A phenylalanine on one helix of ribonuclease VapC, a bacterial enzyme, offers its ring to an antibody Fv. Beside it runs a glycine-rich turn, and nearby helices carry both greasy and charged side chains. Each structure and outcome here is computed, and none has been measured at the bench.

Target: MRLVLDTNIYIDFGQGKEEVVDLIAGQSTEVLLPVIVLGELFYGFQKGSKSADNETTFRRFVTELGVSIIDVDEEVARKYSLIYSALSAKGTPIPINDVWIAACCMSVGGTLLTRDRHFEHIEQIDKIILGQ

Starting Fv: VH: QVQLQQSDAELVKPGASVKISCKASGYIFFFHFMHWAKQKPEQGLEWIGYIYPFQGEIKYNEKFKGKATLTADKSSSTAYMQLNSLTSEDSAVYFCKRNWRGHWGQGTTLTVSS VL: DIQMTQSPASLSVSVGETVTITCRASENIDGKLAWYQQKQGKSPQLLVYAASNLADGVPSRFSGSGSGTQYSLKINSLQSEDFGSYYCQHYEDRTVTFGGGTRLEIK

Computed backbone of the complex, before any changes:
């Protein structure tokens, strides 16, 4: 399974939330991160007092799980336009970063792992939405 | 299947040290907490502490600070607990466990006898 | 630190009876509670996780309930194999607190 993570799921993984760890660290699981999630994580690291430790932990996560980064290119931008148009037509706006995360997920044919129910409105991607 | 295989029973003299092992299989050891518990004969369970290899994090119940030392070896997927300065009060069954879905090792009986 | 108060400490009952064991937490634990059965000389075995979910292979005569600070394990129509010790456990990723245990004996 190609599992695409949002920012809060990475944070949960780092905290050792066992439901999340069990899904992400599965034997047949390929783990991917949209570059937008990296931007959110790096901003969060800068706000905390443990920036260097958080960066080291993140690099260990990437290395140990063989995490792939999903860049934003022209094809992702086309997916963004498609998803945004569908959300507008339905009158169900979501945060712009979440639309980009979904576009990255769509472009790689992944399944988005999230706790955010906003993604229920995006029919173009497969999702696993965890409870709070 | 998640399995936690502990080392064999130990019979030791007071003042000695012992190192109990817990070998994990059926999951990725490095990313999960490993907890340890103590149970004296016909008594309840006491939490000793945990090790979280991914973060290099270790926490002890205050009662066991200085008594227990927790370590882990990623390459062998094995957690260890060393117990120091043994007394008869340390005679018990010791368990390793995960919290998620309640997996336990089979227990290691420690007998401290003069 | 969270304290878990389990009651009763022991209980003598007959096969076929219904039993309720309780655990009280010193503060809200949001259903993060497990129940274990321990046979003499064995490690504890999971019965219930997340307060109310039966573990795989556990008979339906067992049920867990509760929220906040009050939790219960109910055993309907006791069978001879149900005698032993029972423990509640509060868990977080970084904490474990056990109840004092309940010894369930044949009357």
């Amino acid at each position: 399974m190609r599992l695409v993570l949002d920012t809060n799921i990475y944070i949960d993984f780092g905290q050792g939330k066992e439901e999340v760890v069990d899904l992400i660290a599965g034997q047949s699981t390929e783990v991917l991160l949209p570059v937008i999630v990296l931007g959110e994580l790096f901003y969060g690291f800068q706000k905390g007092s443990k920036s260097a430790d958080n960066e080291t932990t993140f690099r260990r996560f990437v290395t140990e799980l063989g995490v792939s980064i999903i860049d934003v290119d022209e094809e992702v931008a086309r997916k963004y336009s498609l998803i945004y148009s569908a959300l507008s037509a339905k009158g169900t706006p979501i945060p712009i970063n979440d639309v980009w995360i979904a576009a990255c997920c769509m472009s790689v044919g992944g399944t988005l792992l999230t706790r955010d129910r906003h993604f229920e409105h995006i029919e173009q991607i497969d999702k696993i939405i965890l409870g709070q | 299947q998640v399995q936690l295989q502990q080392s064999d029973a130990e019979l030791v003299k007071p003042g000695a040290s012992v190192k109990i092992s817990c070998k994990a299989s059926g999951y990725i050891f490095f990313f999960h907490f490993m907890h340890w518990a103590k149970q004296k004969p016909e008594q309840g369970l006491e939490w000793i502490g945990y090790i979280y290899p991914f973060q290099g994090e270790i926490k002890y119940n205050e009662k066991f600070k200085g008594k227990a030392t927790l370590t882990a070896d990623k390459s062998s997927s094995t957690a260890y607990m060393q117990l120091n300065s043994l007394t008869s009060e340390d005679s018990a069954v010791y368990f390793c466990k995960r919290n998620w879905r309640g997996h336990w090792g089979q227990g290691t009986t420690l007998t401290v006898s003069s | 630190d969270i304290q878990m108060t389990q009651s009763p400490a022991s209980l003598s009952v007959s096969v076929g009876e219904t039993v309720t064991i309780t655990c009280r937490a010193s503060e809200n634990i949001d259903g993060k509670l497990a129940w274990y059965q321990q046979k003499q000389g064995k490690s504890p075995q999971l019965l219930v996780y997340a307060a109310s979910n039966l573990a795989d292979g556990v008979p339906s005569r067992f049920s867990g309930s509760g929220s906040g600070t009050q939790y219960s394990l109910k055993i309907n129509s006791l069978q001879s194999e149900d005698f032993g010790s029972y423990y509640c456990q509060h868990y977080e990723d970084r904490t474990v607190t056990f109840g004092g245990g309940t010894r369930l004996e044949i009357k």

Numbering runs sequentially along each chain. Antibody residues are marked heavy or light, and unmarked residues, such as that phenylalanine, F13, are the target's. Each round mutates the incumbent, the best design so far.

Q: Heavy H32, in CDR-H1, rests on V21, while heavy N99, in CDR-H3, grazes E18. With heavy H32Y and N99G, would you expect a stronger or weaker binder?

A: Stronger, by prediction, and this becomes the incumbent. The tyrosine keeps V21 and hydrogen-bonds to D22, and heavy R98 gains a salt bridge with E18. The tyrosine's reach may help, as may the room glycine leaves, but we cannot divide the credit.

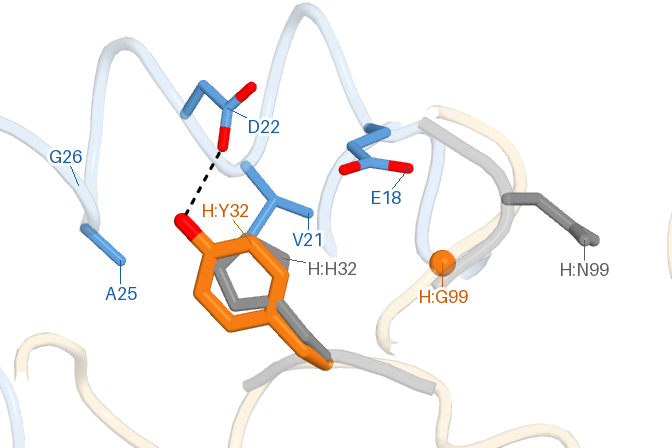
Heavy H32Y and N99G near E18, V21 and D22, with old side chains gray, new ones orange and target residues blue. Dashes in these pictures mark polar contacts in a single prediction; the text follows the consensus of the predictions, so the two can differ.

Q: Heavy Y32 now holds V21 and D22. Heavy F54, in CDR-H2, lies against F13, G14, T57 and F61, its backbone bonded to R60. Tighter or looser binding after heavy Y32H and F54L?

A: Far looser, the prediction says, so the incumbent stays. No reliable bound arrangement emerges, leaving us only to suspect that the two original rings were anchors.

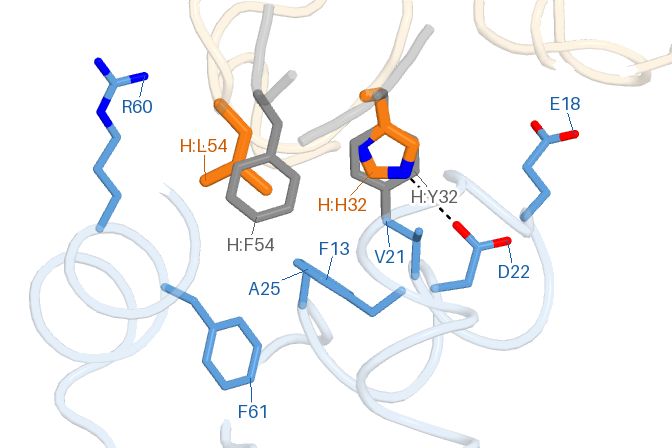
Heavy F54L and Y32H with F13, V21, D22 and F61.

Q: Heavy Y52, in CDR-H2, hydrogen-bonds to the backbone of F13, G14 and G16. Heavy R101, in CDR-H3, leans on E18. What do heavy Y52I and R101N do to binding?

A: They impair predicted binding and are dropped. Isoleucine makes no lasting contact, asparagine only brushes E18, and heavy W100 loses its backbone bond to E18. Isoleucine has no polar group to offer the turn, which plausibly contributes.

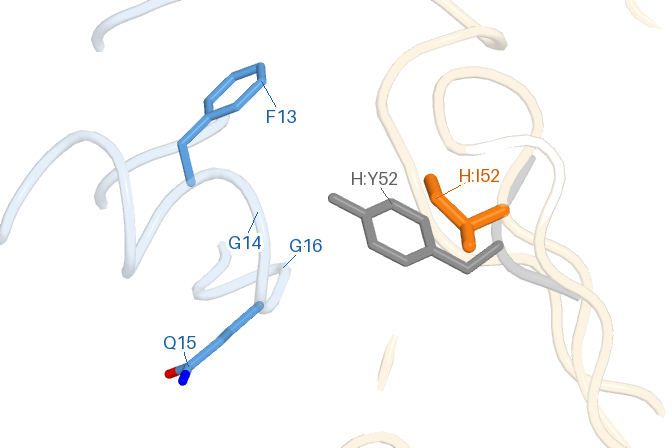
Heavy Y52I beside F13, G14, Q15 and G16.

Q: Heavy F31, in CDR-H1, nestles among F13, A25, E64 and L65, and heavy R101 still meets E18. Does the heavy F31V and R101Y variant bind less well than the incumbent?

A: Yes, far less well in the model, and we discard it. The tyrosine still touches E18, but valine retains only F13. It is probably too short to span this mostly greasy patch.

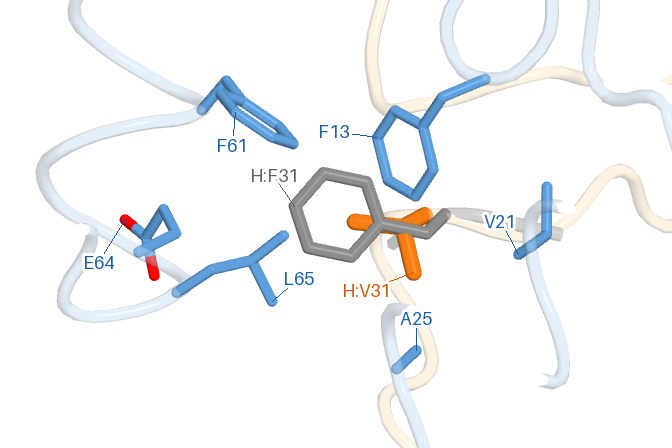
Heavy F31V among F13, A25, E64 and L65.

Q: Take heavy F31 in that patch again, along with heavy R98, the CDR-H3 arginine that pairs with E18 and D22. Would heavy F31M and R98K make a stronger or weaker binder?

A: Much weaker, as computed, with no trustworthy placement on the target, so neither is kept. Methionine preserves greasiness and lysine preserves charge, but perhaps the flat ring or arginine's forked tip matters too.

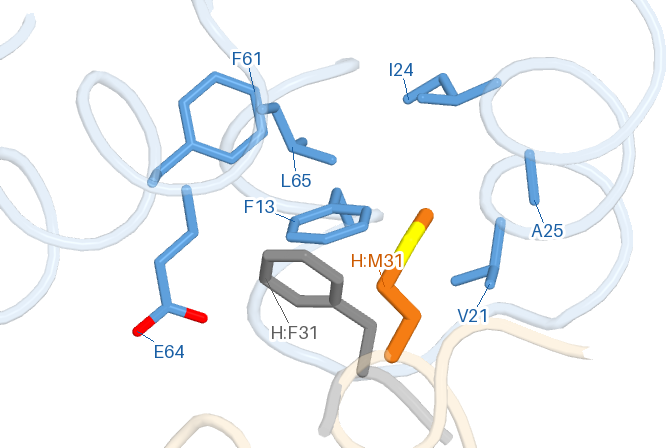
Heavy F31M with F13, A25, E64 and L65.

Q: Heavy F30, in CDR-H1, lies on R60 and E64, and heavy Y32 touches V21 and bonds to D22. Tighter or looser after heavy F30W and Y32F?

A: Predicted binding is far looser, and the incumbent stands. Tryptophan scarcely reaches R60. Phenylalanine contacts V21, D22 and A25 but cannot make the hydrogen bond. Heavy R101 gains a salt bridge with D22, while heavy R98 loses its bridge with E18. Excess bulk and the missing hydroxyl are both suspects.

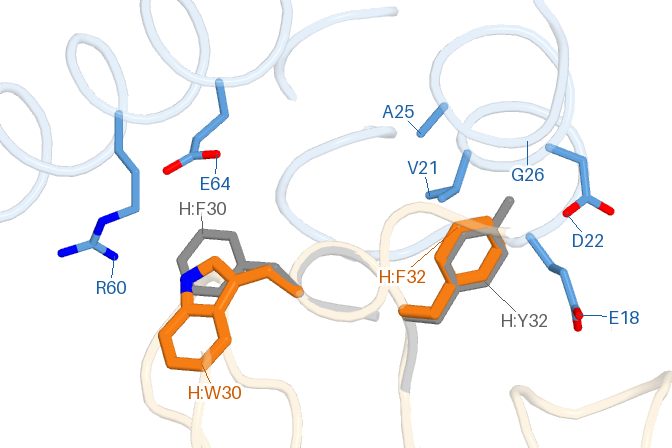
Heavy Y32F and F30W with V21, D22, R60 and E64.

Q: Heavy R98 bridges to E18 and D22, and heavy G99 just skims E18. How do heavy R98Q and G99A affect binding?

A: They impair it in the model and are set aside. Alanine settles against E18, but glutamine finds no consistent partner. Removing a positive charge beside these acids is the likely cost.

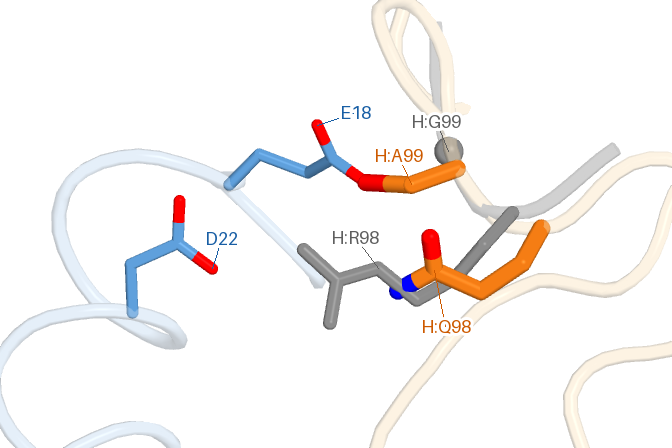
Heavy R98Q and G99A facing E18 and D22.

Q: Return to heavy Y52, bonded to the backbone of F13, G14 and G16. Does heavy Y52N, on its own, bind less well than the incumbent?

A: Yes, less well by prediction, so tyrosine stays. Asparagine bonds only to G14, and heavy Q55 loses its own bond there. Polarity alone seems insufficient: the turn apparently suits a long ring that lies against it while presenting a hydroxyl.

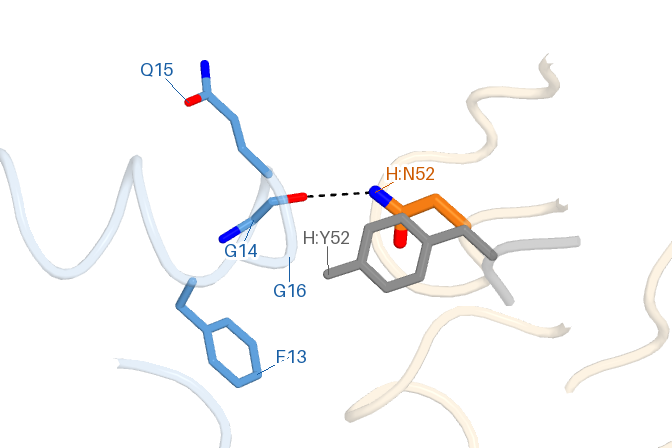
Heavy Y52N beside F13, G14 and G16.

Q: Heavy F30 rests on R60 and E64. Would you call heavy F30I a stronger or weaker binder?

A: Stronger, as modelled, and it is the new incumbent. Isoleucine keeps both contacts, and heavy F54 now also packs against R60, though heavy I28 leaves A25. A compact side chain may fit better along the carbon stems of these charged residues.

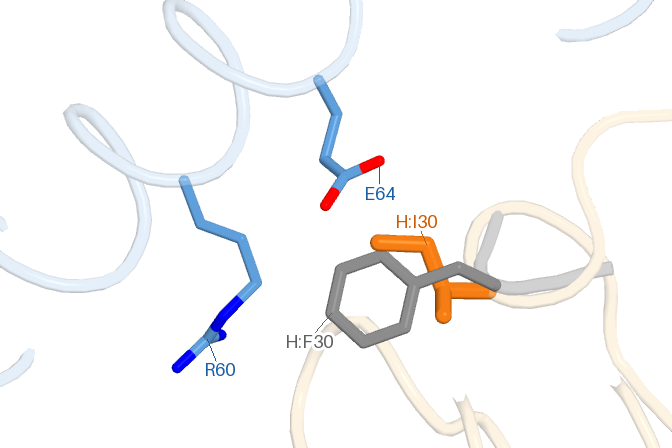
Heavy F30I against R60 and E64.

Q: Heavy F54 now touches F13, G14, T57, R60 and F61, while heavy R101 hovers near E18, E19 and D22. Tighter or looser after heavy F54L and R101Y?

A: Looser, the model says, and we keep neither. The tyrosine rests on E18, but leucine holds only T57, and heavy I30 slips off E64. Leucine probably cannot replace a ring's broad face against F13 and F61.

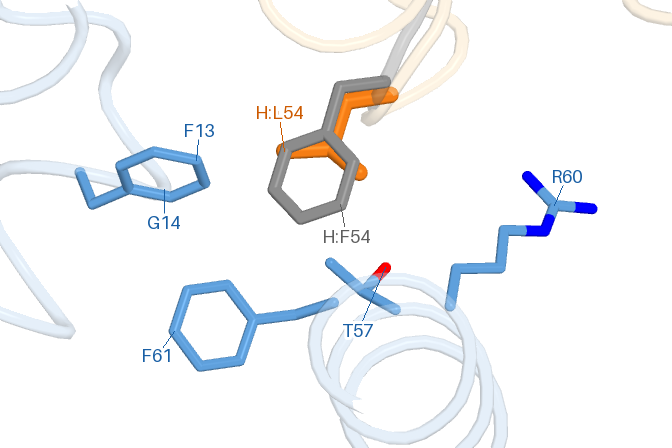
Heavy F54L among F13, T57, R60 and F61.

Q: Heavy Y32 sits on V21 and bonds to D22, and heavy F54 lies against F13 and F61. What happens to binding with heavy Y32W and F54V?

A: It is badly impaired in the prediction, and the incumbent remains. The complex is too uncertain for us to read contacts. Tryptophan may crowd its site, valine may leave a gap, or both.

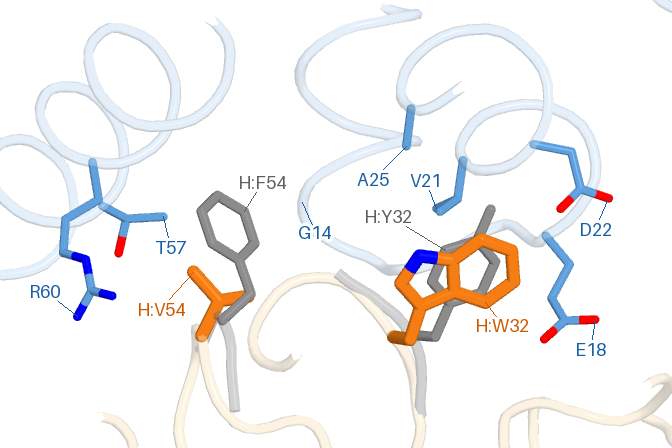
Heavy F54V and Y32W with V21, D22, T57 and R60.

Q: Heavy F31 still contacts F13, A25, E64 and L65. Does heavy F31Y, which adds just a hydroxyl, bind less well than the incumbent?

A: Yes, it is predicted to bind less well, so phenylalanine stays. Tyrosine keeps F13 and L65 but loses A25 and E64, and heavy I30 comes away from R60 and E64. The hydroxyl seems hard to accommodate here and may shift the loop.

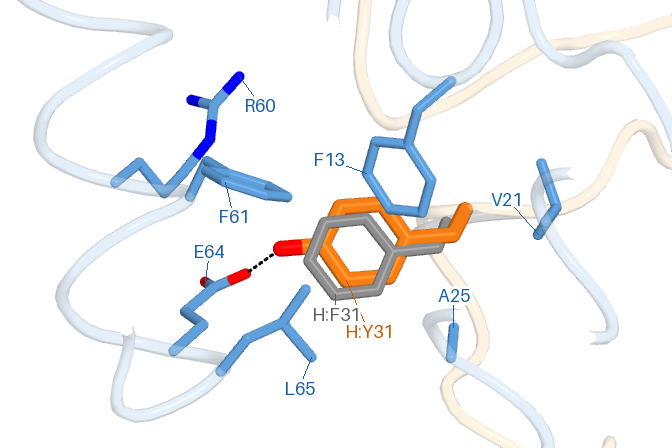
Heavy F31Y among F13, A25, E64 and L65.

Q: Heavy F33, in CDR-H1, covers G16, and light D93, in CDR-L3, forms a salt bridge with K17. Stronger or weaker with heavy F33Q and light D93Y?

A: Weaker, as computed, and both are dropped. Glutamine bonds to the Q15 backbone and the tyrosine touches Q15, but the salt bridge goes, as do heavy Y52's bonds to G14 and G16. The new contacts apparently fail to repay those losses.

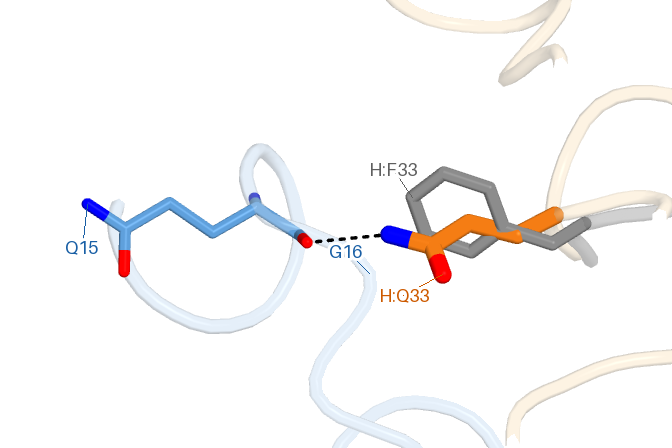
Heavy F33Q beside Q15 and G16.

Q: Neither heavy G56, in CDR-H2, nor light N53, in CDR-L2, is in regular contact with the target. Tighter or looser after heavy G56D and light N53K?

A: Tighter, by prediction, and this takes over as incumbent. The aspartate forms a salt bridge with R60, while the lysine stays off the target. The new charge pair is the likelier cause, although neither mutation is tried alone.

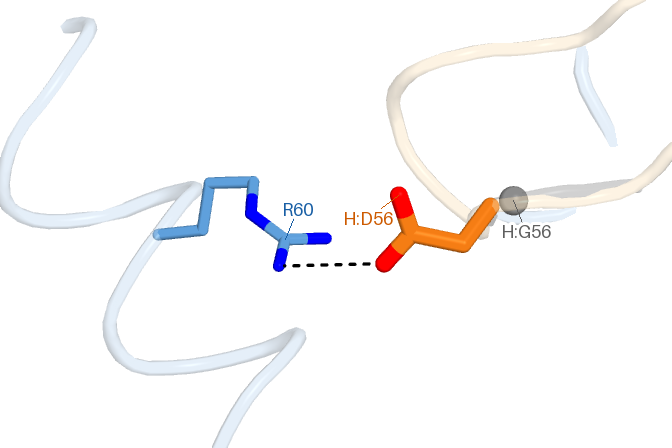
Heavy G56D next to R60.

Q: Heavy F31 fills the patch around F13 and L65, and heavy Y52 bonds to the turn's backbone. What do heavy F31Y and Y52D do to binding?

A: They severely impair modelled binding, leaving no dependable bound structure, and are rejected. Heavy F31Y is already unfavorable alone, and a short, charged aspartate probably cannot reproduce heavy Y52's hold on the turn.

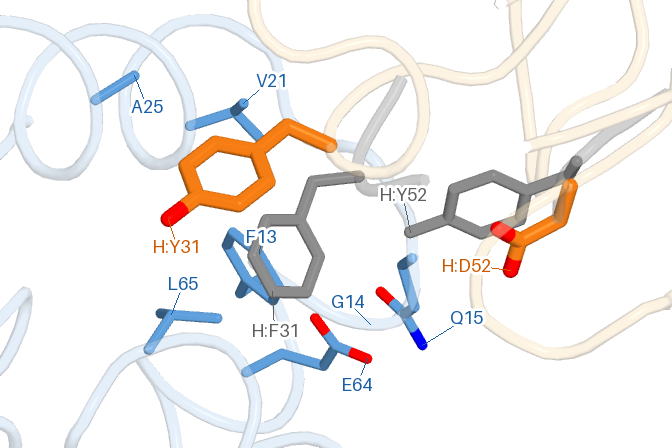
Heavy F31Y and Y52D with F13, G14, A25 and L65.

The best design therefore carries heavy F30I, H32Y, G56D and N99G, plus light N53K. It is predicted to bind far better than the starting Fv, with a confidently modelled interface.

Final Fv: VH: QVQLQQSDAELVKPGASVKISCKASGYIFIFYFMHWAKQKPEQGLEWIGYIYPFQDEIKYNEKFKGKATLTADKSSSTAYMQLNSLTSEDSAVYFCKRGWRGHWGQGTTLTVSS VL: DIQMTQSPASLSVSVGETVTITCRASENIDGKLAWYQQKQGKSPQLLVYAASKLADGVPSRFSGSGSGTQYSLKINSLQSEDFGSYYCQHYEDRTVTFGGGTRLEIK

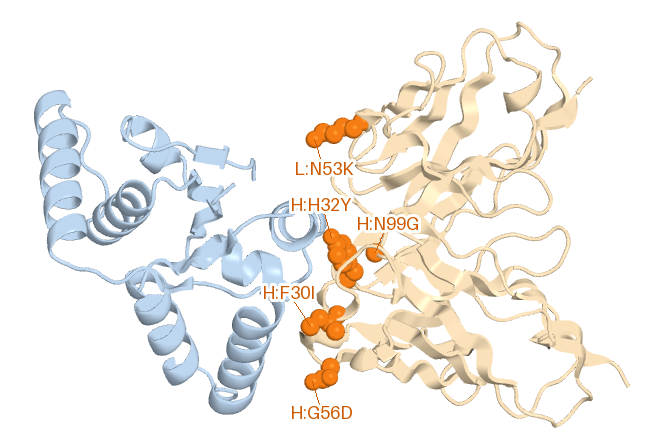
The whole final complex, with the target pale blue, the Fv pale orange and side chains that differ from the start as orange spheres.

So what does this target want? The predictions favor phenylalanines at heavy 31 and 54, meeting F13 and its hydrophobic neighbors. They favor tyrosine at heavy 52 for the turn's backbone and at heavy 32 for V21 and D22, with a compact isoleucine at heavy 30. Around this core they favor opposite charges, heavy R98 facing D22 and heavy D56 facing R60, though the evidence for those, and for heavy 32 and 54, comes from paired mutations.

They disfavor a hydroxyl at heavy 31 and a short polar side chain at heavy 52. Judging from paired mutations, they also argue against tryptophan at heavy 30 or 32, removing the charge at heavy 98, and trading the rings at heavy 31, 52 or 54 for aliphatic side chains.